User: The target is a CRISPR-associated protein (Cas_Cas02710) from unclassified Pelotomaculum, and the sequence shown may be only one domain of it.
Target sequence: MNNDQIAQKSVTLLSPLGLSPGLLYSALMTIKPQRLVLLTSAEGEHSLAEIIRRADYRGPVEVVRVDDPFNCFNQAGQKVDEVLDLIGRGPCVVNITGGTTALQFIIQRAGSALENRGVQVHYAALIDRRDVQAQKDDPWVVGELVRVM
The binder is a minibinder of 88 residues.
Starting binder sequence: QLTEKQIIRELVNSSYLEYNEGNKEALEILKKLLKKYSEYYSTLGYYIMFYAAFDGDKELFDFLKKQFPEQYKKFVEIVKEEYKKEKQ

The predicted pose of the binder on its target:
């Protein structure tokens, strides 16, 4: 998805935030959403302030928090409901990269639930081709945006 | 078919976006909404604190500090941690 093609005031980015900040940074830099809804843990949220500062993101931020990002499958229904409550009906880009398996399980179920509600949903992947250590050493490198659907 | 909570959230977000785009009259609307609904929307005030602090927007920052004291404590903790990182 191209930012020029979705330059609307109400575009919401739905994304996980794990301990690797670079994928959310890349999503903010390439998608330039007007609103941000995140699924993360307390520990994952620690990097958020730096991410939004580096991306010069100034829009609203909503955080849906899980207790254990590695094992929050039992919270999935509640967290999907919380995400749907926050996003409303505007168009949404769902970042299907980053976070843990459990966070992605919830994120993608939320995407499906939004589609069932009639929300215009686009799925995006953010690709950083550098190895894991390089990404940890310098997360502030803009990756490649791939529109999946 | 939006719930009352969803409508209020949209009003808060729209008011903030209008203010952020230069409509200074939207600030009073935003303040009223956040004051009336602070128990349900406190997380929004937290991140707007960072924006207000970075922009030097004292009026908005002082309102948010008073309205969201627990989020202000978190803001202070994060600012302290960022300062320590820069010193290292």
């Amino acid at each position: 998805m191209n930012n020029d093609q979705i330059a609307q005031k109400s575009v919401t980015l739905l994304s996980p935030l794990g301990l690797s900040p670079g994928l959310l940074y890349s999503a903010l830099m390439t998608i330039k959403p007007q609103r941000l809804v995140l699924l993360t843990s307390a520990e994952g949220e620690h990097s958020l302030a730096e991410i939004i500062r580096r991306a010069d993101y100034r829009g609203p931020v909503e955080v849906v928090r899980v207790d254990d990002p590695f094992n929050c499958f039992n919270q999935a229904g509640q967290k999907v409901d919380e995400v749907l409550d926050l996003i409303g009906r505007g168009p949404c880009v769902v970042n299907i990269t980053g976070g843990t398996t459990a966070l992605q399980f919830i994120i993608q179920r939320a995407g499906s639930a939004l589609e069932n509600r009639g929300v215009q949903v686009h799925y995006a992947a953010l690709i950083d081709r550098r190895d894991v250590q390089a990404q940890k050493d310098d997360p502030w490198v803009v990756g490649e945006l791939v529109r999946v659907m | 078919q939006l719930t009352e909570k969803q409508i209020i959230r949209e009003l808060v977000n729209s008011s903030y976006l209008e203010y952020n785009e230069g409509n200074k009259e939207a600030l009073e609307i935003l303040k009223k909404l956040l004051k009336k609904y602070s128990e349900y929307y406190s997380t929004l005030g937290y991140y707007i604190m960072f924006y207000a602090a970075f922009d030097g927007d004292k009026e908005l920052f002082d309102f948010l500090k008073k309205q969201f004291p627990e989020q202000y404590k978190k803001f202070v903790e994060i600012v302290k941690e960022e300062y320590k990182k820069e010193k290292q």
No laboratory measurement supports anything said here about structure or binding; the poses and the verdicts are all computed predictions. The first variant carries L44E and D55E, both on helix 2 of the binder. What do the old residues do, and how does the pair fare?

Advisor: In the starting design, the binder's Leu44 makes only slight contact with the target's Val61 and Glu62, while the binder's Asp55 forms a salt bridge with the target's Arg58. The calculation disfavors the double replacement, so the starting design remains the running best. No dependable pose comes with this variant, so its new contacts can't be read. One likely problem is that Glu44 would bring a negative charge close to the target's Glu62, though the two replacements can't be separated.

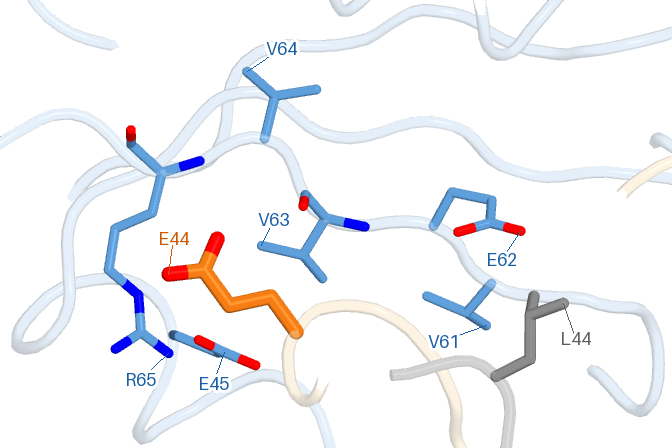
L44E on the binder, laid onto the earlier design's pose, with the old side chain gray, the new one orange and target residues including Val61 and Glu62 blue. Each close-up shows one of several predicted models, with close polar atoms joined by dashes; the text goes by what most predictions agree on, which may be fewer bonds.

User: Next come N13Y on helix 1 and L44V on helix 2. What is there to begin with?

Advisor: Asn13 of the binder packs against the target's Pro60, and Leu44 has the same slight contact as before. This variant is strongly favored by the calculation, and both replacements are carried forward into the running best. Tyr13 now packs against the target's Arg35, Pro60 and Glu62 and hydrogen-bonds to Glu62, while Val44 packs on Glu62 as well. The probable reason is that a large aromatic side chain with a hydroxyl group offers more to this patch than a small amide does, but the share owed to Val44 is unknown.

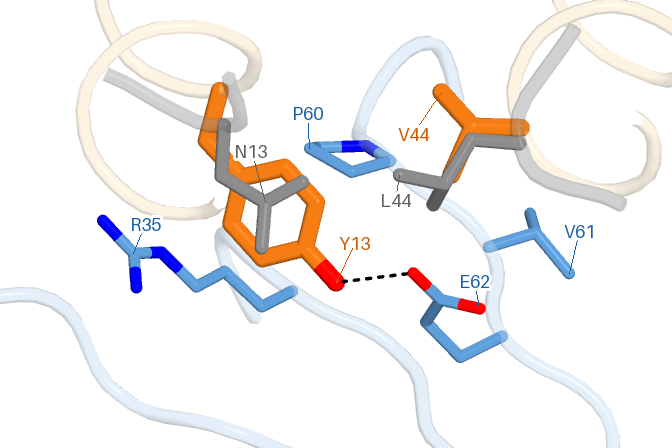
N13Y and L44V on the binder, beside the target's Arg35, Pro60, Val61 and Glu62.

User: What if the neighboring helix 2 positions change together, T43L with V44K? A lysine near Glu62 sounds reasonable.

Advisor: In the running best, the binder's Thr43 packs on the target's Val63 and Val44 on Glu62. Despite the tempting charge, the pair is strongly disfavored by the calculation, and the running best is unchanged. The binder shifts in its modelled pose, and neither Leu43 nor Lys44 keeps a lasting contact with the target. Tyr13 also loses its hydrogen bond to the target's Glu62 and its packing on Arg35. These losses probably outweigh whatever attraction Lys44 might have offered.

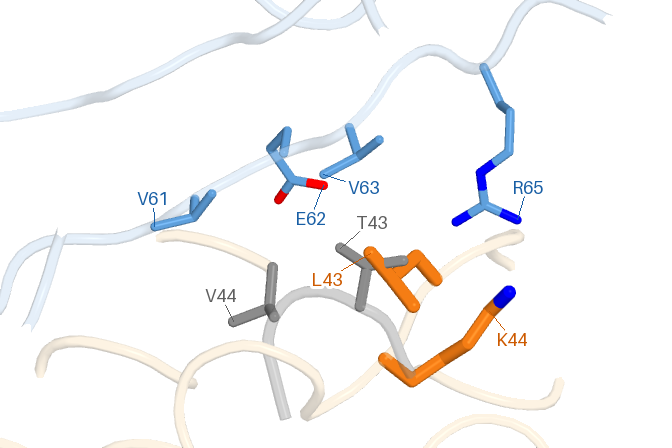
T43L and V44K on the binder, with the target's Val61, Glu62, Val63 and Arg65.

User: Consider N20L on helix 1 and L34Y on helix 2.

Advisor: Asn20 of the binder only grazes the target's Arg58, and Leu34 has no steady contact with the target. The calculation strongly disfavors this variant, and neither replacement is kept. Leu20 does pack on Arg58, and Tyr34 still touches nothing on the target. Elsewhere, the binder's Lys5 loses its salt bridge with the target's Asp85, Tyr16 its packing on Gly59 and Thr43 its packing on Val63. Those losses fit the verdict, but the contacts don't show which replacement causes them.

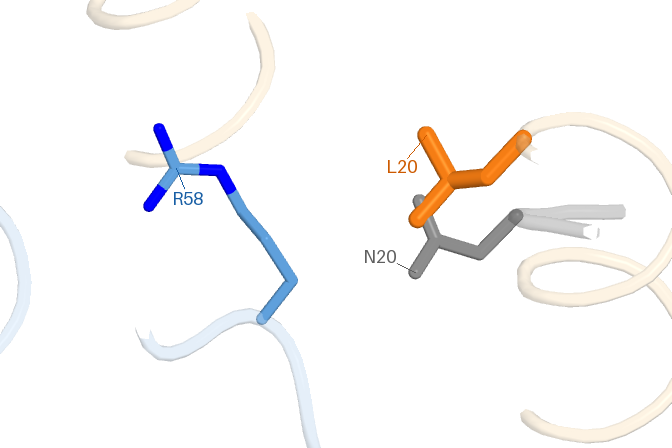
N20L on the binder, next to the target's Arg58.

User: How about E18Y on helix 1 with E82P on helix 4?

Advisor: The binder's Glu18 makes no steady contact, while its Glu82 sits near the target's Glu50, a pairing of like charges. Removing that charge might look helpful, yet the variant is strongly disfavored by the calculation and the running best stands. The model settles on no reliable pose, so there are no new contacts to describe. Proline tends to disrupt helices, which is a plausible cause here, although E18Y can't be ruled out.

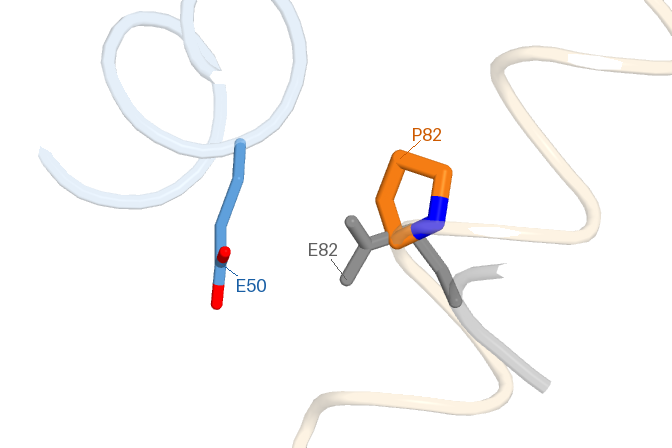
E82P on the binder, laid onto the earlier design's pose, near the target's Glu50.

User: Now two aromatic residues on helix 2 become aliphatic: F50M and Y51V. What do the aromatics do?

Advisor: Phe50 of the binder packs on the target's Ala49. Tyr51 packs on Ile52, Tyr57, Arg58 and Gly59, and its side chain hydrogen-bonds to the backbone of Gly59. Strongly disfavored is the calculation's verdict on the pair, and the aromatics stay. Met50 reaches both Ala49 and Ile52, but Val51 packs only on Arg58. The likeliest weakness is at 51, where valine is smaller than tyrosine and has no hydroxyl to hydrogen-bond.

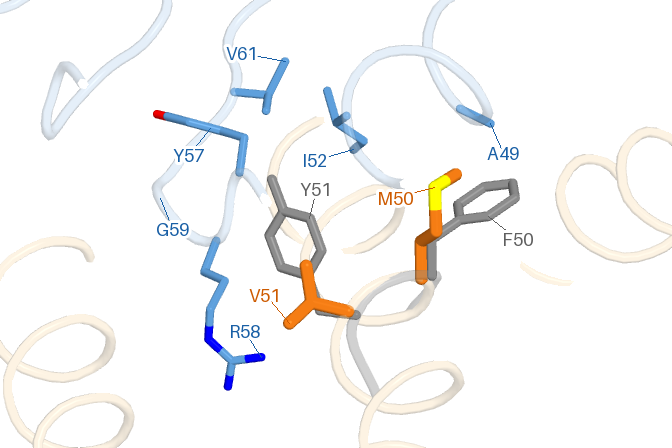
F50M and Y51V on the binder, with target residues including Ala49, Ile52, Tyr57, Arg58 and Gly59.

User: Take S14D on helix 1 together with Y47F on helix 2.

Advisor: Ser14 of the binder has no steady contact. Tyr47 hydrogen-bonds to the target's Glu45 and packs on Glu45, Leu48, Ile52 and Val61. The calculation comes out strongly against this variant: it is disfavored, and the running best holds. Asp14 does gain a salt bridge with the target's Arg35, while Phe47 keeps its packing on Leu48, Ile52 and Val61 but loses touch with Glu45. Losing the tyrosine hydroxyl, and with it a polar partner for Glu45, may explain part of the result. Contacts made by Lys5, Tyr16 and Val44 disappear too.

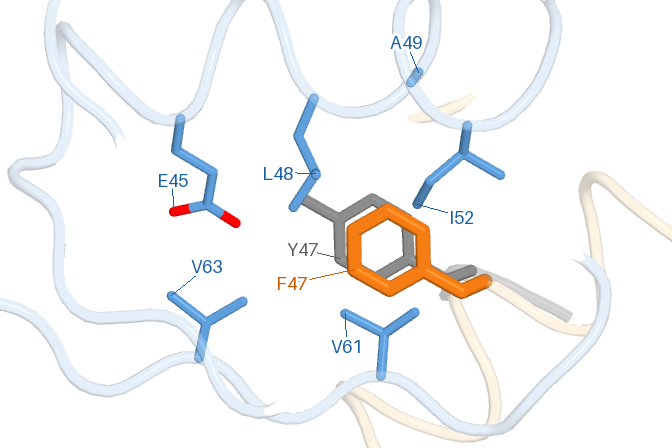
Y47F on the binder, among target residues including Glu45, Leu48, Ile52 and Val61.

User: What about leucine at the tyrosine position, Y51L, along with E81Y on helix 4?

Advisor: Tyr51 of the binder still has its packing on the target's Ile52, Tyr57, Arg58 and Gly59, plus the hydrogen bond to the Gly59 backbone. Glu81 makes only slight contact with the target's His46. Again the variant is strongly disfavored by the calculation, and nothing is carried forward. Its predicted pose isn't dependable enough to read contacts from. Leucine can't supply tyrosine's ring or hydroxyl, which is a reasonable suspicion, though E81Y may contribute.

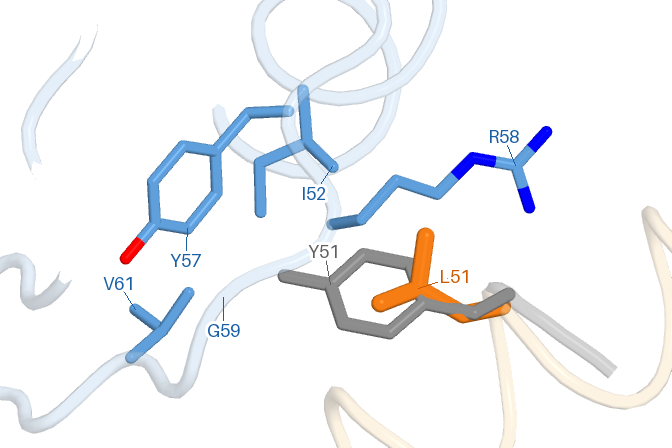
Y51L on the binder, with the target's Ile52, Tyr57, Arg58, Gly59 and Val61.

User: Next is a charge-preserving pair on helix 1: R9K and E18D.

Advisor: The binder's Arg9 forms a salt bridge with the target's Asp85, hydrogen-bonds through its side chain to the Asp85 backbone and packs on Leu86. Glu18 has no steady contact. Keeping the charges isn't enough, as the calculation disfavors the variant and the running best remains. Lys9 pairs with the target's Glu62 instead, and Asp18 still touches nothing. Lysine has the same charge as arginine but fewer hydrogen-bonding groups, which may be why the Asp85 contacts are lost. Tyr13 also loses its hydrogen bond to Glu62.

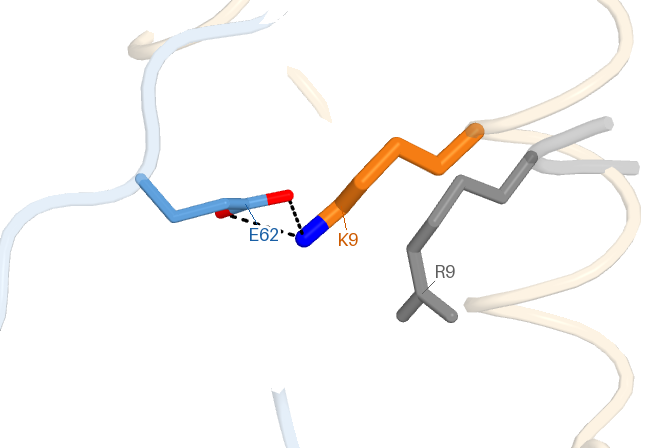
R9K on the binder, with the old binder laid onto the new pose, near the target's Glu62.

User: And I7K on helix 1 with L30F on helix 2?

Advisor: Neither Ile7 nor Leu30 of the binder makes a steady contact with the target. This variant is favored by the calculation, by a plain margin, so Lys7 and Phe30 join Tyr13 and Val44 in the running best. The new residues don't touch the target either. The binder's Gln6 gains a side-chain hydrogen bond to the backbone of the target's Asp85, while Phe54 loses its packing on Arg58. These contacts don't really explain the improvement, and an effect within the binder itself is only a possibility.

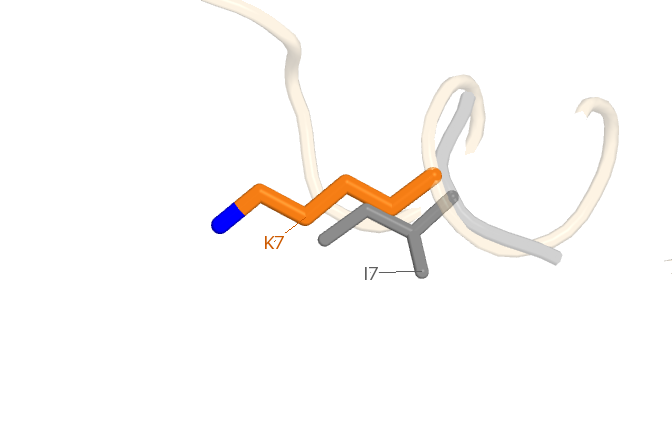
I7K on the binder, where no target residue lies close enough to be drawn.

User: With that as the running best, what happens with R9M and E10D on helix 1?

Advisor: Arg9 of the binder holds the target's Asp85 and Leu86 as before, and Glu10 forms a salt bridge with the target's Arg35. The calculation strongly disfavors the pair, so Arg9 and Glu10 are retained. Met9 still packs on Asp85 and Leu86, but the salt bridge and hydrogen bond are gone. Asp10 actually pairs with both Arg35 and Arg89 of the target. The probable cost is the loss of positive charge facing Asp85.

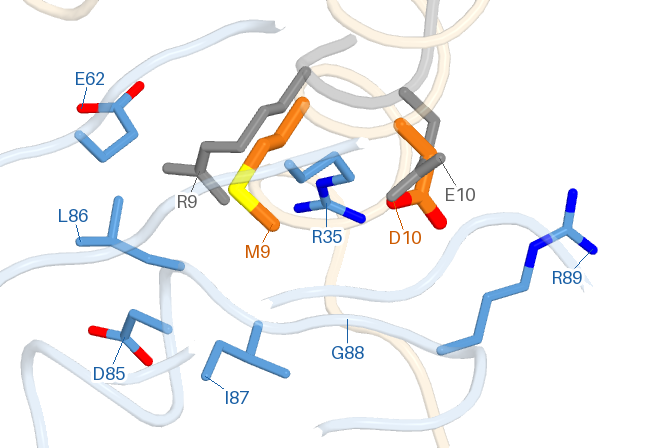
R9M and E10D on the binder, with target residues including Arg35, Asp85, Leu86 and Arg89.

User: Y47F returns, this time with E82L on helix 4. Does the new partner matter?

Advisor: The binder's Tyr47 again has its hydrogen bond to the target's Glu45 and its packing nearby, and Glu82 lies close to the like-charged Glu50. The replacement pair is disfavored by the calculation, and the running best doesn't change. Phe47 keeps its contacts with Leu48, Ile52 and Val61 but not with Glu45. Leu82 packs on Glu50, removing the like-charge pairing, and the binder's Glu86 gains a salt bridge with the target's Arg53. Because Phe47 loses Glu45 with either partner, the missing hydroxyl is a fair suspect, not a proven one.

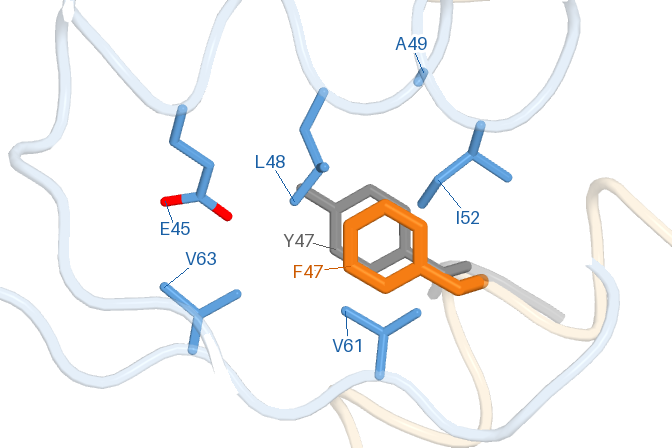
Y47F on the binder, with target residues including Glu45, Leu48, Ile52 and Val61.

User: What about Q6K and L17Y, both on helix 1?

Advisor: Gln6 of the binder hydrogen-bonds through its side chain to the backbone of the target's Asp85, and Leu17 packs on Pro60. The calculation strongly disfavors this variant, leaving the running best in place. Lys6 makes only slight contact with Asp85 and Gly88, while Tyr17 packs on the target's Gln34 rather than on Pro60. A bulkier residue at 17 probably fits poorly against Pro60. The binder's Glu10 also loses its salt bridge with Arg35, and Val44 its packing on Glu62.

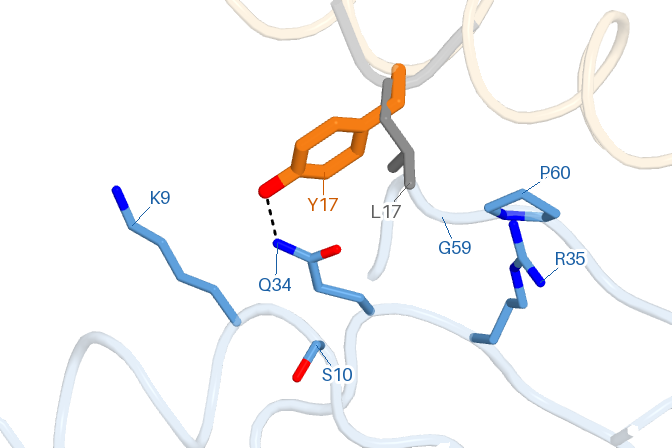
L17Y on the binder, near target residues including Gln34, Arg35 and Pro60.

User: Try E10I and Y16P, again on helix 1.

Advisor: Glu10 of the binder forms the salt bridge with the target's Arg35. Tyr16 packs on Pro60, and its side chain hydrogen-bonds to the backbone of Arg58. The variant is strongly disfavored by the calculation, and both original residues stay. With no trustworthy pose, the new contacts remain unknown. Proline within a helix is a likely source of trouble, and isoleucine can't replace the charge at 10, but the two effects aren't separated.

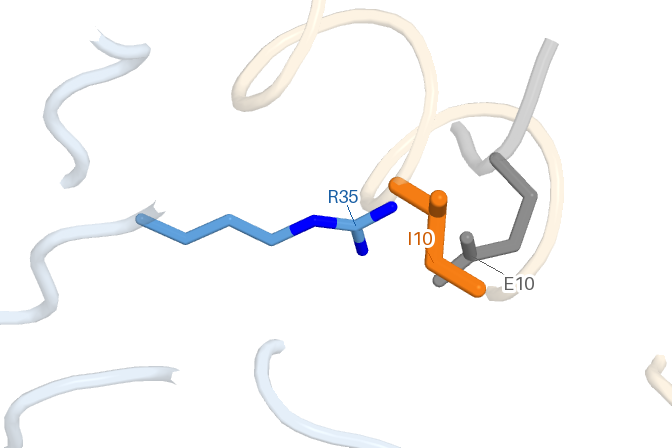
E10I on the binder, laid onto the earlier design's pose, beside the target's Arg35.

User: Then R9Y with Y16N?

Advisor: Here the binder's Arg9, with its salt bridge to the target's Asp85, and Tyr16, with its contacts to Arg58 and Pro60, change together. The running best survives, since the calculation strongly disfavors this variant. It too lacks a dependable pose. Tyr9 would give up the positive charge facing Asp85, and that is the simplest inference, although Asn16 also gives up an aromatic ring.

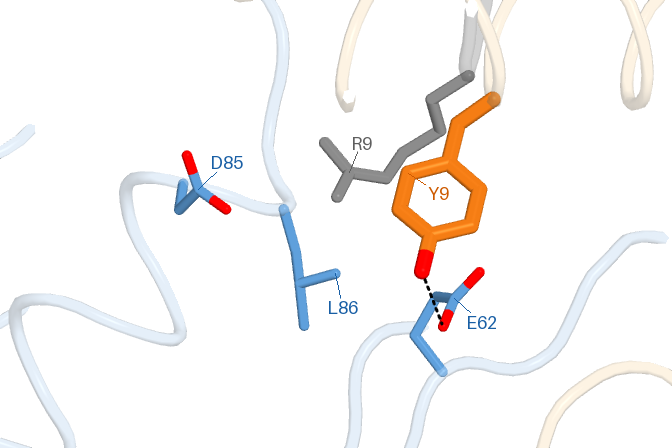
R9Y on the binder, with the target's Glu62, Asp85 and Leu86.

User: R9K comes back, now with L17I. Does lysine do better in this company?

Advisor: The binder's Arg9 has its usual salt bridge, hydrogen bond and packing at the target's Asp85 and Leu86, while Leu17 packs on Pro60. This combination is strongly disfavored by the calculation, and arginine and leucine are kept. Lys9 hydrogen-bonds to the backbones of Asp85 and Leu86 but forms no salt bridge, and Ile17 packs on Gln34 and Pro60. The lost salt bridge is a plausible reason; Ile17's contacts look reasonable and don't explain the size of the effect.

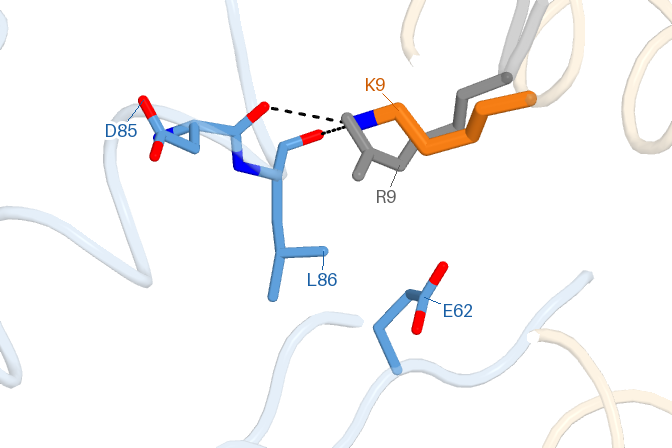
R9K on the binder, with the target's Glu62, Asp85 and Leu86.

User: What do V44N and D55W do on helix 2?

Advisor: Val44 of the binder packs on the target's Glu62, and Asp55 forms its salt bridge with Arg58. The calculation strongly disfavors the pair, and the running best is untouched. Asn44 now hydrogen-bonds to Glu62, and Trp55 packs on Arg58 without a salt bridge. Losing the negative charge opposite Arg58 probably hurts. Thr43 also loses its packing on the target's Val63.

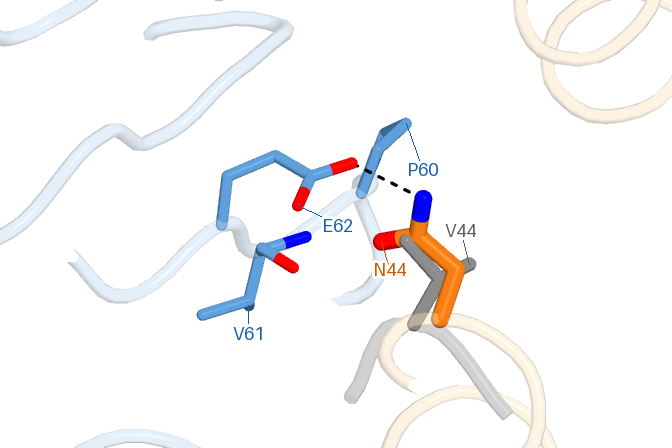
V44N on the binder, with the target's Pro60, Val61 and Glu62.

User: Could another ring serve at 13? The variant is Y13H with L17F, both on helix 1.

Advisor: Tyr13 of the binder packs on the target's Arg35, Pro60 and Glu62 and hydrogen-bonds to Glu62, while Leu17 packs on Pro60. The calculation disfavors the variant, so Tyr13 and Leu17 remain. His13 hydrogen-bonds to both Arg35 and Glu62 and still packs on Pro60, so its own contacts look respectable. Phe17, however, packs on Gln34 instead of Pro60, as Tyr17 does, which suggests that a large ring is poorly placed there. Tyr16 and Val44 lose packing as well.

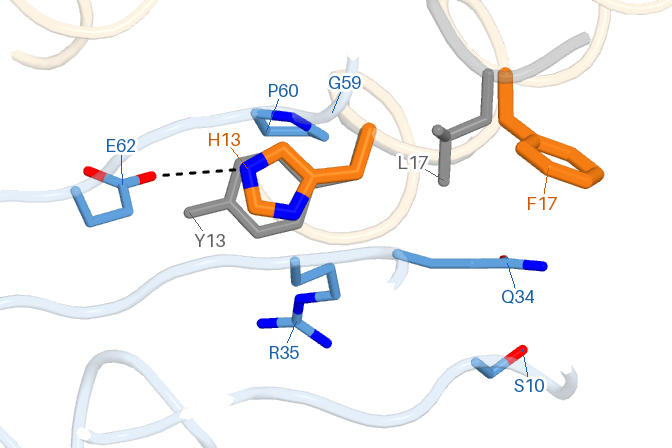
Y13H and L17F on the binder, with target residues including Gln34, Arg35, Pro60 and Glu62.

User: And F30L with Y51D, both on helix 2?

Advisor: Phe30 of the binder makes no steady contact with the target, and F30L restores the starting residue there. Tyr51 has its broad packing on the target's Ile52, Tyr57, Arg58 and Gly59 and its hydrogen bond to the Gly59 backbone. This variant is strongly disfavored by the calculation, and neither replacement is kept. Its pose isn't reliable enough to show new contacts. Aspartate is small and charged, so it can't replace the tyrosine's aromatic packing, though F30L may share the blame.

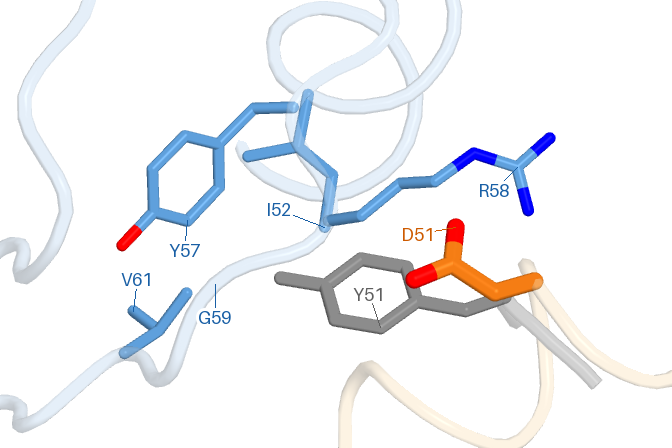
Y51D on the binder, with the target's Ile52, Tyr57, Arg58, Gly59 and Val61.

User: Which design stands as the overall best?

Advisor: The best is the starting design with I7K, N13Y, L30F and L44V, and the calculation strongly favors it over the start.
Final binder sequence: QLTEKQKIRELVYSSYLEYNEGNKEALEIFKKLLKKYSEYYSTVGYYIMFYAAFDGDKELFDFLKKQFPEQYKKFVEIVKEEYKKEKQ

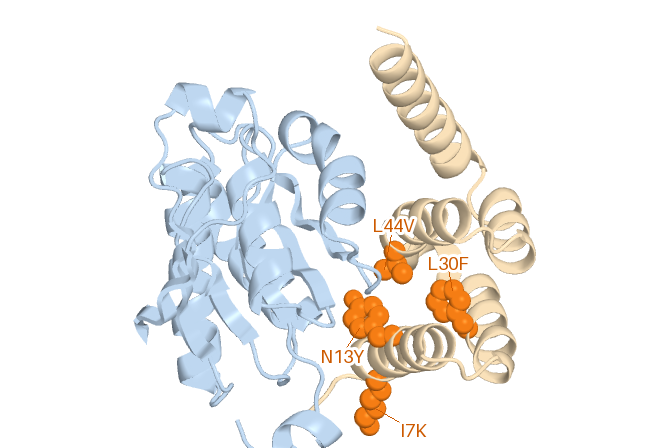
The whole final complex, with the target pale blue, the binder pale orange and the side chains that differ from the start shown as orange spheres.

User: What does this target want from a binder, then?

Advisor: The predictions favor two binder helices carrying most of the interface, with charges matched and aromatics well placed. On helix 1, position 9 favors arginine facing the target's Asp85 and Leu86; lysine, methionine and tyrosine all fare worse, each alongside another replacement. Glu10 suits Arg35. Position 13 favors tyrosine, against Arg35, Pro60 and Glu62. Tyr16 serves Arg58 and Pro60, and position 17 favors leucine on Pro60 over tyrosine, phenylalanine or isoleucine.

On helix 2, position 44 favors a small aliphatic valine beside Glu62; glutamate, lysine and asparagine all appear in disfavored variants. Position 47 favors tyrosine, whose hydroxyl meets Glu45, and position 51 favors tyrosine over valine, leucine or aspartate. Asp55 suits Arg58.

It seems wise to avoid proline within the helices, large rings at 17 and the loss of charge at 9. Removing the like charge at 82 brings no visible benefit in the combinations tried. Since every variant joins two replacements, these lessons about single positions remain inferences, firmest where several variants agree, as at 9 and 51. The gain with Lys7 and Phe30 is a reminder that residues away from the target can matter for reasons the contacts don't reveal.